# An antibody Fv against a Prevotella DUF3127 protein

This site asked a binder to handle two kinds of chemistry at once: a loop rich in polar amides, and a neighbouring strand surface where aromatic rings lay among acidic side chains. The target was a DUF3127 domain-containing protein from Prevotella sp. P2-180.

Target sequence: MQVIAKIEKWAQQPDVQTQNGMTSKAQVVLRFPGGRNAEGFVGTVFGAVAGKPLAVGTIVVADVHFATHEYDGKVYQDVNIFDLMPLKSPQQ

Starting Fv: VH: QVQLVQSGAEVKKPGASVKVSCRASGYSDYYLVYSWVRQAPGQGLEWMGWILGRGSGADYSQKLQGRVTMTTDTSTNTVYMELRTLQSDDTAVYYCARSPLFSLPPPERGPEIVWGQGTTVTVSS VL: DVVMTQSPLSLPVTLGQPASISCRSSQSLVNSEGDTWLNWFQQGPGQSPRRLIYKASNRDSGVPDRFSGSGSGTDFTLKISRVEAEDVGVYYCMQNFGKEPTFGGGTKVEIK

A model of the two together, with the target as the first chain:
């Protein structure tokens, strides 16, 4: 799904092993429009986007996949971000 | 069943660029990646980089960084590899391959790799 | 970069006989979870590559059980228990442990 949000924070993550080798991984906190009480979520990005993150404050269209899976009787959610498309630079 | 169909052979002069397409039949998934591998005549395989099948996440080999760009067009299920500033040692067959992003399979897929037929690029003066 | 070294470069074989191909990496391919990030590929004449083995010893889908992979840390072997005519081609090991996948130089299998 695509959502409009502001990049609020990046968090470093260990690289992840993939079939294409060791790949960069990061978490990003995205904040929806709505003032100081706006909702937000954390998602995971991979590859060059994770290695050269967009500036905090950038307004983006994020392509997000909210996946669920079961393992050992427990339900898990993954929030993976496959694209961050800038709409505005910070301070705008 | 997925097939990868690549664009046709190309002949280029040194200093030019080439853009090879790789079109997947069937459905694109968030957790699929496209890799590019090339093979010079009589030589082994060389990994060039990978791109997400959906989105813009990509990584390139350090040797080719700055000369290679990979892009996707999700509306046509097509991945592109562009190599710039061509030299004679870029003469090769260029393969695209599709694989899962993670080593853990989706329930119905397993760790499956699908290959394109290859695209011959000849760089000659 | 992880350097992959294969031997032999050329392997003439008799149909129905076993074949063995060696691959050595410049560093261990075992990650912190205990997985070994080594693959074997086959390329028939005029064909695209095909993966045979992943994670050192697991056969990919549709690969006959006459193919087997083994090895530890830095030393790996691909075995063909009984060579068939369709097994002609070049075999490559490949590591996907490091930041960039790298291939061995290849081993050409030919029927005598």
């Amino acid at each position: 799904m695509q959502v409009i949000a502001k990049i609020e924070k990046w968090a470093q993550q260990p690289d992840v092993q993939t079939q294409n080798g060791m790949t960069s991984k990061a978490q990003v906190v995205l904040r929806f429009p709505g003032g100081r009480n706006a909702e937000g979520f954390v998602g995971t990005v991979f590859g060059a986007v994770a290695g050269k993150p967009l500036a905090v404050g950038t307004i983006v269209v994020a392509d997000v996949h909210f996946a669920t899976h079961e393992y050992d009787g427990k339900v898990y959610q993954d929030v993976n971000i496959f694209d961050l498309m800038p709409l505005k630079s910070p301070q705008q | 069943q997925v097939q990868l169909v690549q664009s046709g052979a190309e002949v280029k002069k040194p200093g030019a660029s080439v853009k090879v397409s790789c079109r997947a039949s069937g459905y694109s998934d968030y957790y699929l990646v496209y890799s590019w591998v090339r093979q010079a005549p009589g030589q082994g395989l060389e990994w060039m980089g990978w791109i997400l099948g959906r989105g813009s996440g990509a990584d390139y080999s350090q040797k080719l960084q700055g000369r290679v760009t990979m892009t996707t067009d999700t509306s046509t299920n097509t991945v592109y590899m562009e190599l710039r500033t061509l030299q004679s040692d870029d003469t090769a067959v260029y393969y695209c391959a599709r694989s899962p992003l993670f080593s853990l399979p989706p329930p119905e897929r397993g760790p499956e790799i699908v290959w394109g037929q290859g695209t011959t690029v000849t760089v000659s003066s | 970069d992880v350097v992959m070294t294969q031997s032999p470069l050329s392997l003439p074989v008799t149909l129905g006989q076993p074949a063995s191909i060696s691959c050595r990496s410049s560093q261990s391919l075992v990650n912190s979870e205990g997985d070994t990030w080594l693959n074997w590929f086959q390329q028939g004449p005029g064909q695209s590559p095909r993966r045979l083995i992943y994670k050192a010893s697991n056969r990919d889908s549709g690969v006959p059980d006459r193919f087997s992979g083994s090895g530890s840390g830095t030393d790996f072997t691909l075995k063909i228990s009984r060579v068939e005519a369709e097994d002609v081609g070049v075999y490559y090991c490949m590591q996907n442990f490091g930041k960039e996948p790298t291939f061995g130089g290849g081993t050409k299998v030919e029927i005598k």

HC and LC mark the antibody's heavy and light chains, each numbered sequentially. Each mutant was compared with the baseline, the best design up to that point. All structures and outcomes were computed, not measured.

## 1. HC Gly57

With lysine in place of HC Gly57, the mutant was classed as affinity-enhancing in the prediction. Glycine, in CDR-H2, had only grazed target Phe46 and Phe82. Lysine packed against target Val49, formed a salt bridge with Asp83 and hydrogen-bonded to the Leu84 backbone. Its long carbon chain and charged tip plausibly suited a nonpolar patch bordered by acceptors. HC Trp47 also gained a hydrogen bond to target Asn20, and HC Asp59 packed on target Ala48. The swap entered the baseline.

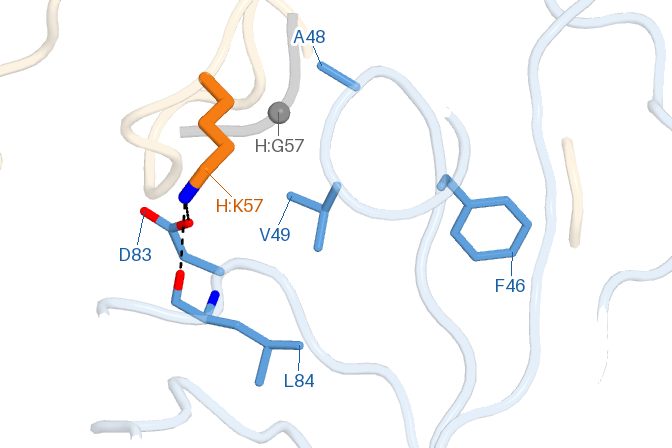
Lysine in place of HC Gly57, with the old side chain gray, the new one orange, and target Val49, Asp83 and Leu84 blue. Throughout, dashed lines are the polar contacts of just the one model drawn; some don't hold up in repeat predictions, and the text doesn't count them.

## 2. HC Tyr31 and LC Pro101

Introducing leucine in place of HC Tyr31 and phenylalanine in place of LC Pro101 was predicted to lower binding sharply. The tyrosine had packed on target His65, Asn80 and Phe82 and hydrogen-bonded to Asn80, while the proline had rested on target Asn20. The mutant could not be positioned reliably, so its contacts were unknown. Losing the hydroxyl or crowding the loop could each have hurt, and the pair was dropped.

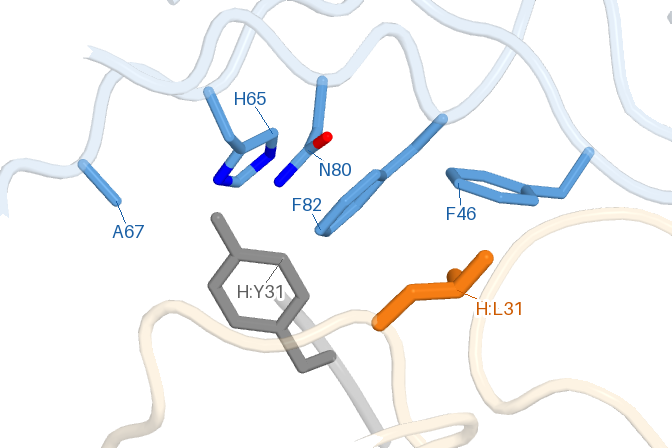
Leucine in place of HC Tyr31, shown with target His65, Asn80 and Phe82.

## 3. LC Asn96

Judged against the baseline, the mutant with aspartate in place of LC Asn96 had a far looser predicted hold. Both CDR-L3 side chains packed on target Gln19, but only asparagine hydrogen-bonded to its backbone. Aspartate has nearly the same shape but lacks the amide donor, which probably mattered here. HC Lys57 also lost its bond to target Leu84. Asparagine stayed.

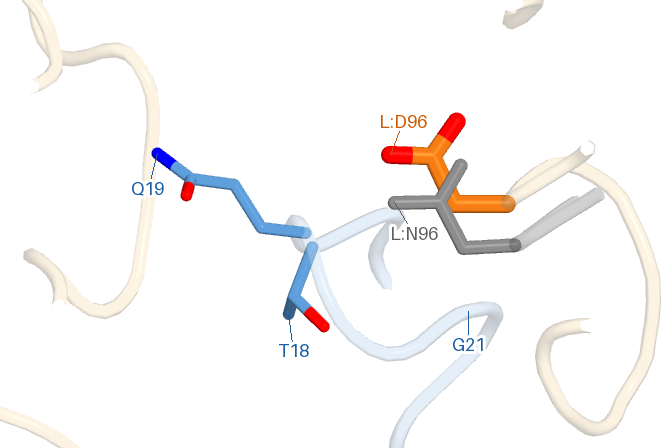
Aspartate in place of LC Asn96, shown with target Thr18, Gln19 and Gly21.

## 4. HC Tyr30

With histidine in place of HC Tyr30, the modelled interface became neither clearly stronger nor weaker. Tyrosine, in CDR-H1, had packed on target His65 and Phe82, whereas the smaller ring only brushed Phe82. HC Tyr31 also lost its bond to target Asn80. Gains in CDR-H3 may have compensated: HC Pro100 and Leu101 made backbone hydrogen bonds to target Gln19, and HC Phe102 packed on target Val16. The swap was not kept.

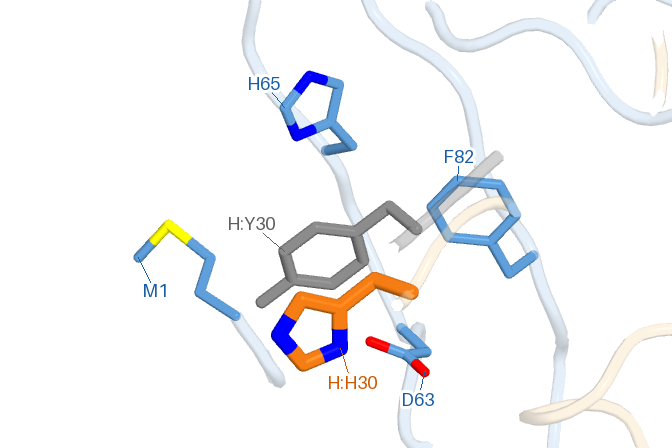
Histidine in place of HC Tyr30, shown with target His65 and Phe82.

## 5. LC Asn96

Owing to tyrosine in place of LC Asn96, the predicted complex weakened greatly. The ring packed on target Thr18 and Gln19 but, like aspartate, missed the Gln19 backbone bond, suggesting that a compact donor was needed. HC Arg54 gained packing on target Phe82, and LC Lys99 a salt bridge to target Asp15. However, HC Tyr30, Lys57 and Asp59 lost contacts with target Phe82, Leu84 and Ala48, respectively. The baseline stood.

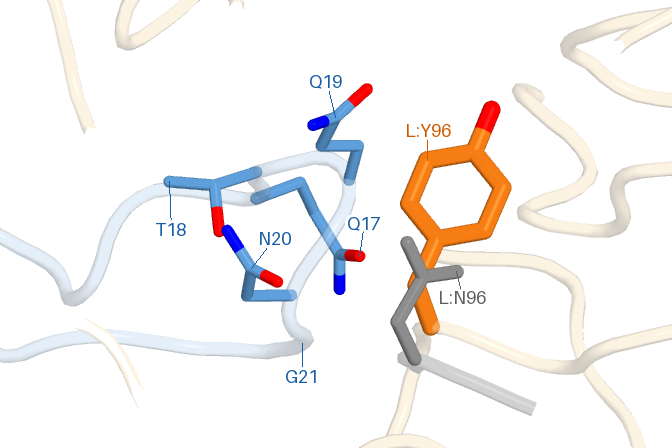
Tyrosine in place of LC Asn96, shown with target Thr18 and Gln19.

## 6. HC Pro100

Tyrosine in place of HC Pro100 was classed as enhancing the computed affinity. Proline had hardly met target Gln19, but the new residue hydrogen-bonded to it through its own backbone. Releasing proline's constraint may therefore have mattered more than adding a ring. LC Asn31 gained packing on target Gln17. The gain came although HC Tyr31 stopped packing on target Asn80 and HC Lys57 lost its links to target Asp83 and Leu84, so the contacts explained it only partly. The swap joined the baseline.

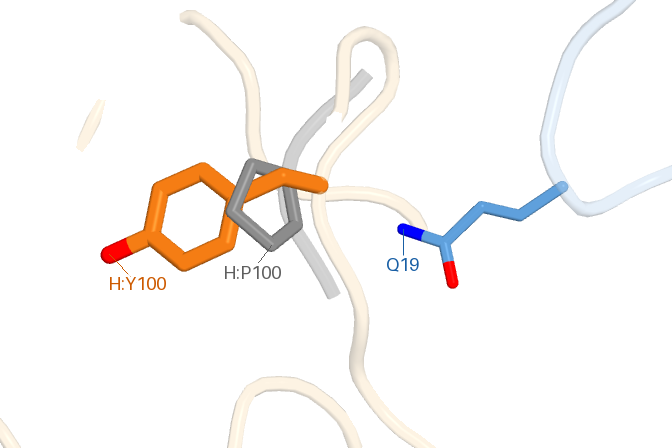
Tyrosine in place of HC Pro100, shown with target Gln19.

## 7. HC Tyr30

Introducing leucine in place of HC Tyr30 lowered predicted binding. Leucine still packed on target His65 and Phe82, but lacked the hydrogen bond that tyrosine made to the target Met1 backbone in this baseline. HC Lys57 regained its bond to target Leu84. Since histidine had been tolerated on the earlier baseline, a ring with a polar group may have suited this spot better than a purely aliphatic chain. Tyrosine was retained.

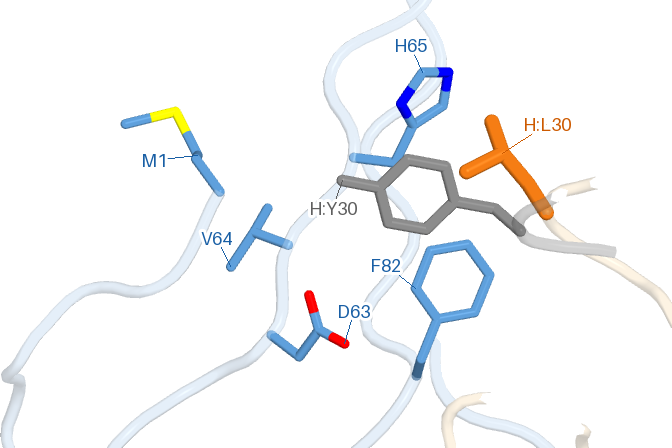
Leucine in place of HC Tyr30, shown with target Met1, His65 and Phe82.

## 8. HC Val33

With histidine in place of HC Val33, the modelled grip was looser than the baseline's. Valine had scarcely reached target Asn20, while histidine hydrogen-bonded to it and packed on Gln19. HC Tyr31 gained a bond to target His65, but HC Leu101 came off target Phe46. The bulkier ring may have displaced useful nonpolar packing, though the contacts did not settle this. The swap was discarded.

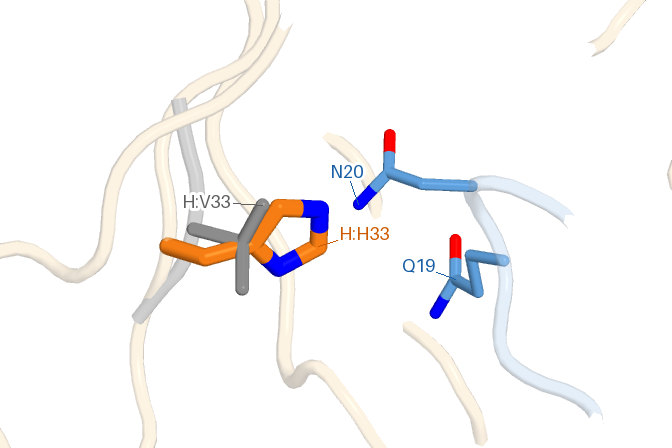
Histidine in place of HC Val33, shown with target Gln19 and Asn20.

## 9. LC Lys99

With tyrosine in place of LC Lys99, the computed interface kept about the same strength. Lysine had lain lightly against target Asn20, Met22 and Ser24. Tyrosine packed on target Asp15 and Met22 and hydrogen-bonded to Asp15. These contacts brought no clear benefit, perhaps because an exposed bond merely replaced one to water. The baseline kept lysine.

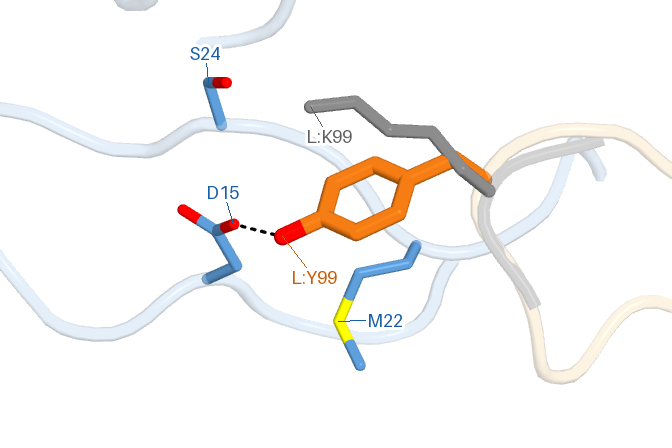
Tyrosine in place of LC Lys99, shown with target Asp15, Met22 and Ser24.

## 10. HC Gly55

Owing to proline in place of HC Gly55, the complex was predicted to weaken severely. Glycine had only skimmed target Phe82 and Asp83, and the mutant yielded no trustworthy binding geometry. Proline may have denied CDR-H2 a backbone shape that glycine allowed, disturbing the neighbours that did grip the target. Glycine remained.

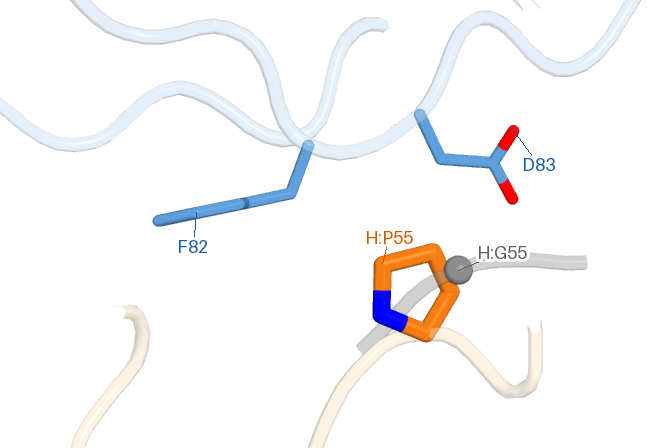
Proline in place of HC Gly55, shown with target Phe82 and Asp83.

## 11. HC Ser99 and HC Ser103

The mutant with glutamine in place of HC Ser99 and leucine in place of HC Ser103 was predicted to enhance affinity. Both serines had made only glancing contact with target Gln19, and HC Ser99 likewise with target Asn20. Both replacements packed on Gln19, and glutamine also hydrogen-bonded to it. The longer side chains probably enclosed that residue better, though neither swap was tested alone. At target Gln17, LC Asn96 gained a backbone bond, while LC Asn31 lost packing and LC Trp37 a hydrogen bond. Both swaps were carried forward.

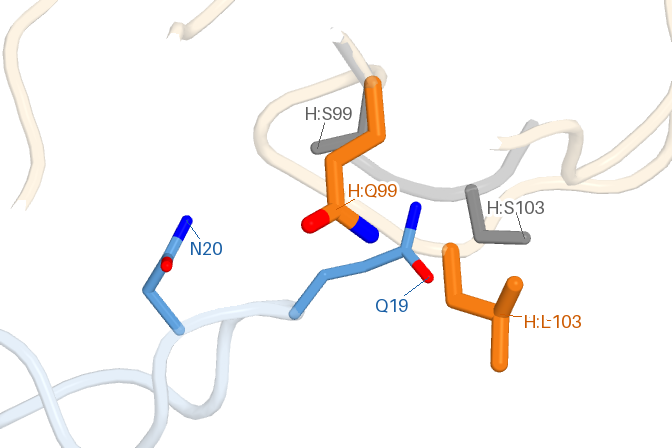
Glutamine in place of HC Ser99 and leucine in place of HC Ser103, shown with target Gln19 and Asn20.

## 12. HC Ser35 and HC Pro111

Introducing threonine in place of HC Ser35 and asparagine in place of HC Pro111 left predicted binding essentially intact. Threonine packed on and hydrogen-bonded to target Asn20, which serine had only grazed. Neither residue at HC position 111 held a steady target contact. HC Gln99 lost its bond to target Gln19, so one polar contact may simply have replaced another. Neither swap was adopted.

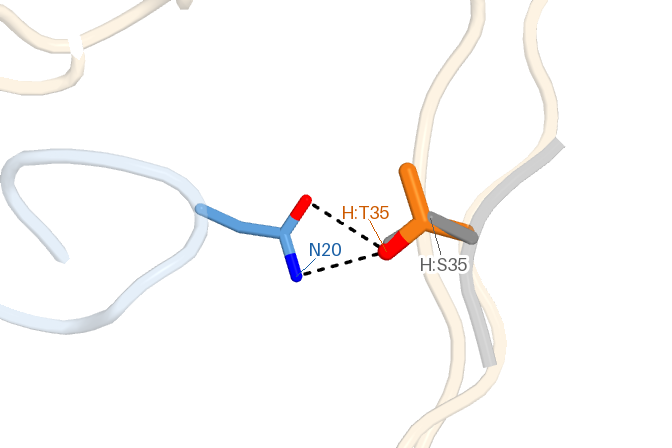
Threonine in place of HC Ser35, shown with target Asn20.

## 13. HC Asp59 and LC Trp37

Against the baseline, the mutant with phenylalanine in place of HC Asp59 and leucine in place of LC Trp37 had a looser predicted hold. Aspartate had packed on target Gly47 and Ala48 and hydrogen-bonded to the Ala48 backbone, whereas phenylalanine made no lasting contact. Leucine preserved tryptophan's packing on target Gln17. In CDR-H3, HC Phe102 traded packing on target Val16 and Thr18 for a backbone bond to Gln19, and HC Leu103 gained packing on target Gln17 and Thr18. Losing the aspartate contacts was a plausible cause, but was not isolated. Both swaps were dropped.

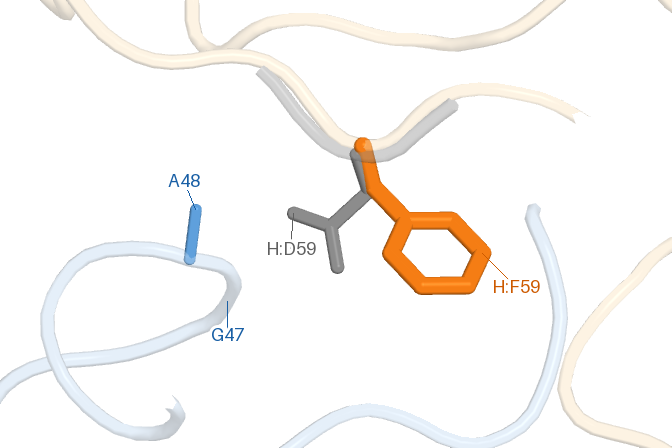
Phenylalanine in place of HC Asp59, shown with target Gly47 and Ala48.

## 14. HC Tyr31 and HC Arg54

With serine in place of HC Tyr31 and glutamine in place of HC Arg54, the modelled interface became much weaker. Serine gave up tyrosine's packing on target His65 and Phe82 and its bond to Asn80, retaining only a slight touch on Phe82. Neutral glutamine lost arginine's salt bridge to target Asp63, and merely brushed Asp63 and His65. HC Tyr30, Trp47 and Gln99 also lost their bonds to target Met1, Asn20 and Gln19, respectively. Either swap could have driven the decline, and neither was kept.

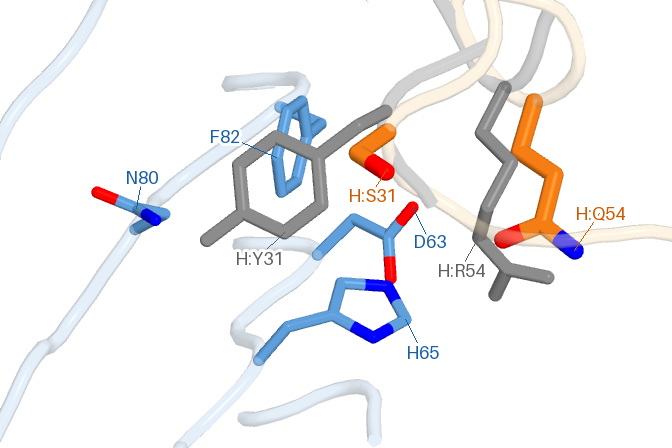
Serine in place of HC Tyr31 and glutamine in place of HC Arg54, shown with target Asp63, His65, Asn80 and Phe82.

## 15. HC Lys57 and HC Phe102

Owing to asparagine in place of HC Lys57 and tyrosine in place of HC Phe102, the computed complex weakened greatly. Asparagine still packed on target Val49 and exchanged the Leu84 bond for bonds to the backbones of Phe46, Ala48, Val49 and Phe82. Tyrosine packed on target Gln19, abandoning phenylalanine's place against Val16, Thr18 and Phe46. HC Tyr31 gained a bond to target His65, but HC Tyr30, Trp47 and Asp59 lost theirs to target Met1, Asn20 and Ala48. The new hydrogen bonds apparently could not offset these losses, though the blame could not be divided between the swaps. The baseline was unchanged.

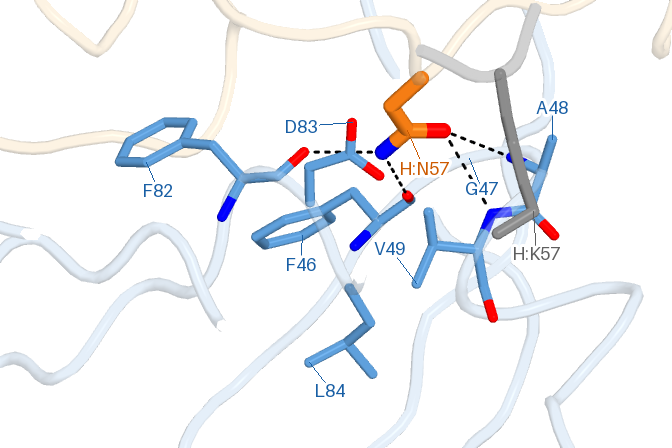
Asparagine in place of HC Lys57, shown with target Phe46, Ala48, Val49, Phe82 and Leu84.

## The best design and what the target wanted

Mutant 11 was the best overall, carrying HC Lys57, Gln99, Tyr100 and Leu103. Its interface was modelled with confidence, and its predicted binding was far better than the starting Fv's.

Final Fv: VH: QVQLVQSGAEVKKPGASVKVSCRASGYSDYYLVYSWVRQAPGQGLEWMGWILGRGSKADYSQKLQGRVTMTTDTSTNTVYMELRTLQSDDTAVYYCARQYLFLLPPPERGPEIVWGQGTTVTVSS VL: DVVMTQSPLSLPVTLGQPASISCRSSQSLVNSEGDTWLNWFQQGPGQSPRRLIYKASNRDSGVPDRFSGSGSGTDFTLKISRVEAEDVGVYYCMQNFGKEPTFGGGTKVEIK

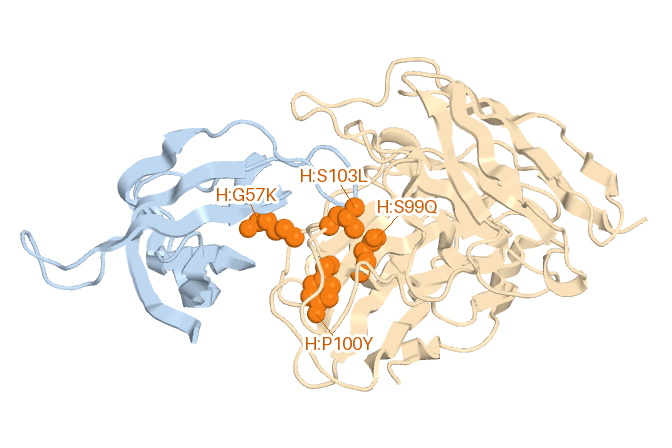
The whole final complex, with the target pale blue, the binder pale orange and the side chains that differ from the start as orange spheres.

The predictions favored enclosing target Gln19, with amide side chains at LC 96 and HC 99, nonpolar packing from HC Leu103, and backbone bonds from HC Tyr100 and Leu101. Beside it, HC Leu101 and Phe102 supplied nonpolar cover for target Thr18 and Phe46, while HC Trp47 and Trp50 held target Asn20.

Across the strands, they favored polar aromatics at HC 30 and 31 over target His65 and Phe82, and a long basic side chain at HC 57 reaching target Val49 and Leu84. HC Arg54 opposite target Asp63 and HC Asp59 beside target Ala48 looked worth preserving, although these, like HC Tyr31 and Phe102, were only changed in pairs.

The predictions argued against aspartate or tyrosine at LC 96, proline at HC 55, leucine at HC 30 and histidine at HC 33. Extra contacts alone did not ensure a gain, especially when existing packing or hydrogen bonds were lost elsewhere.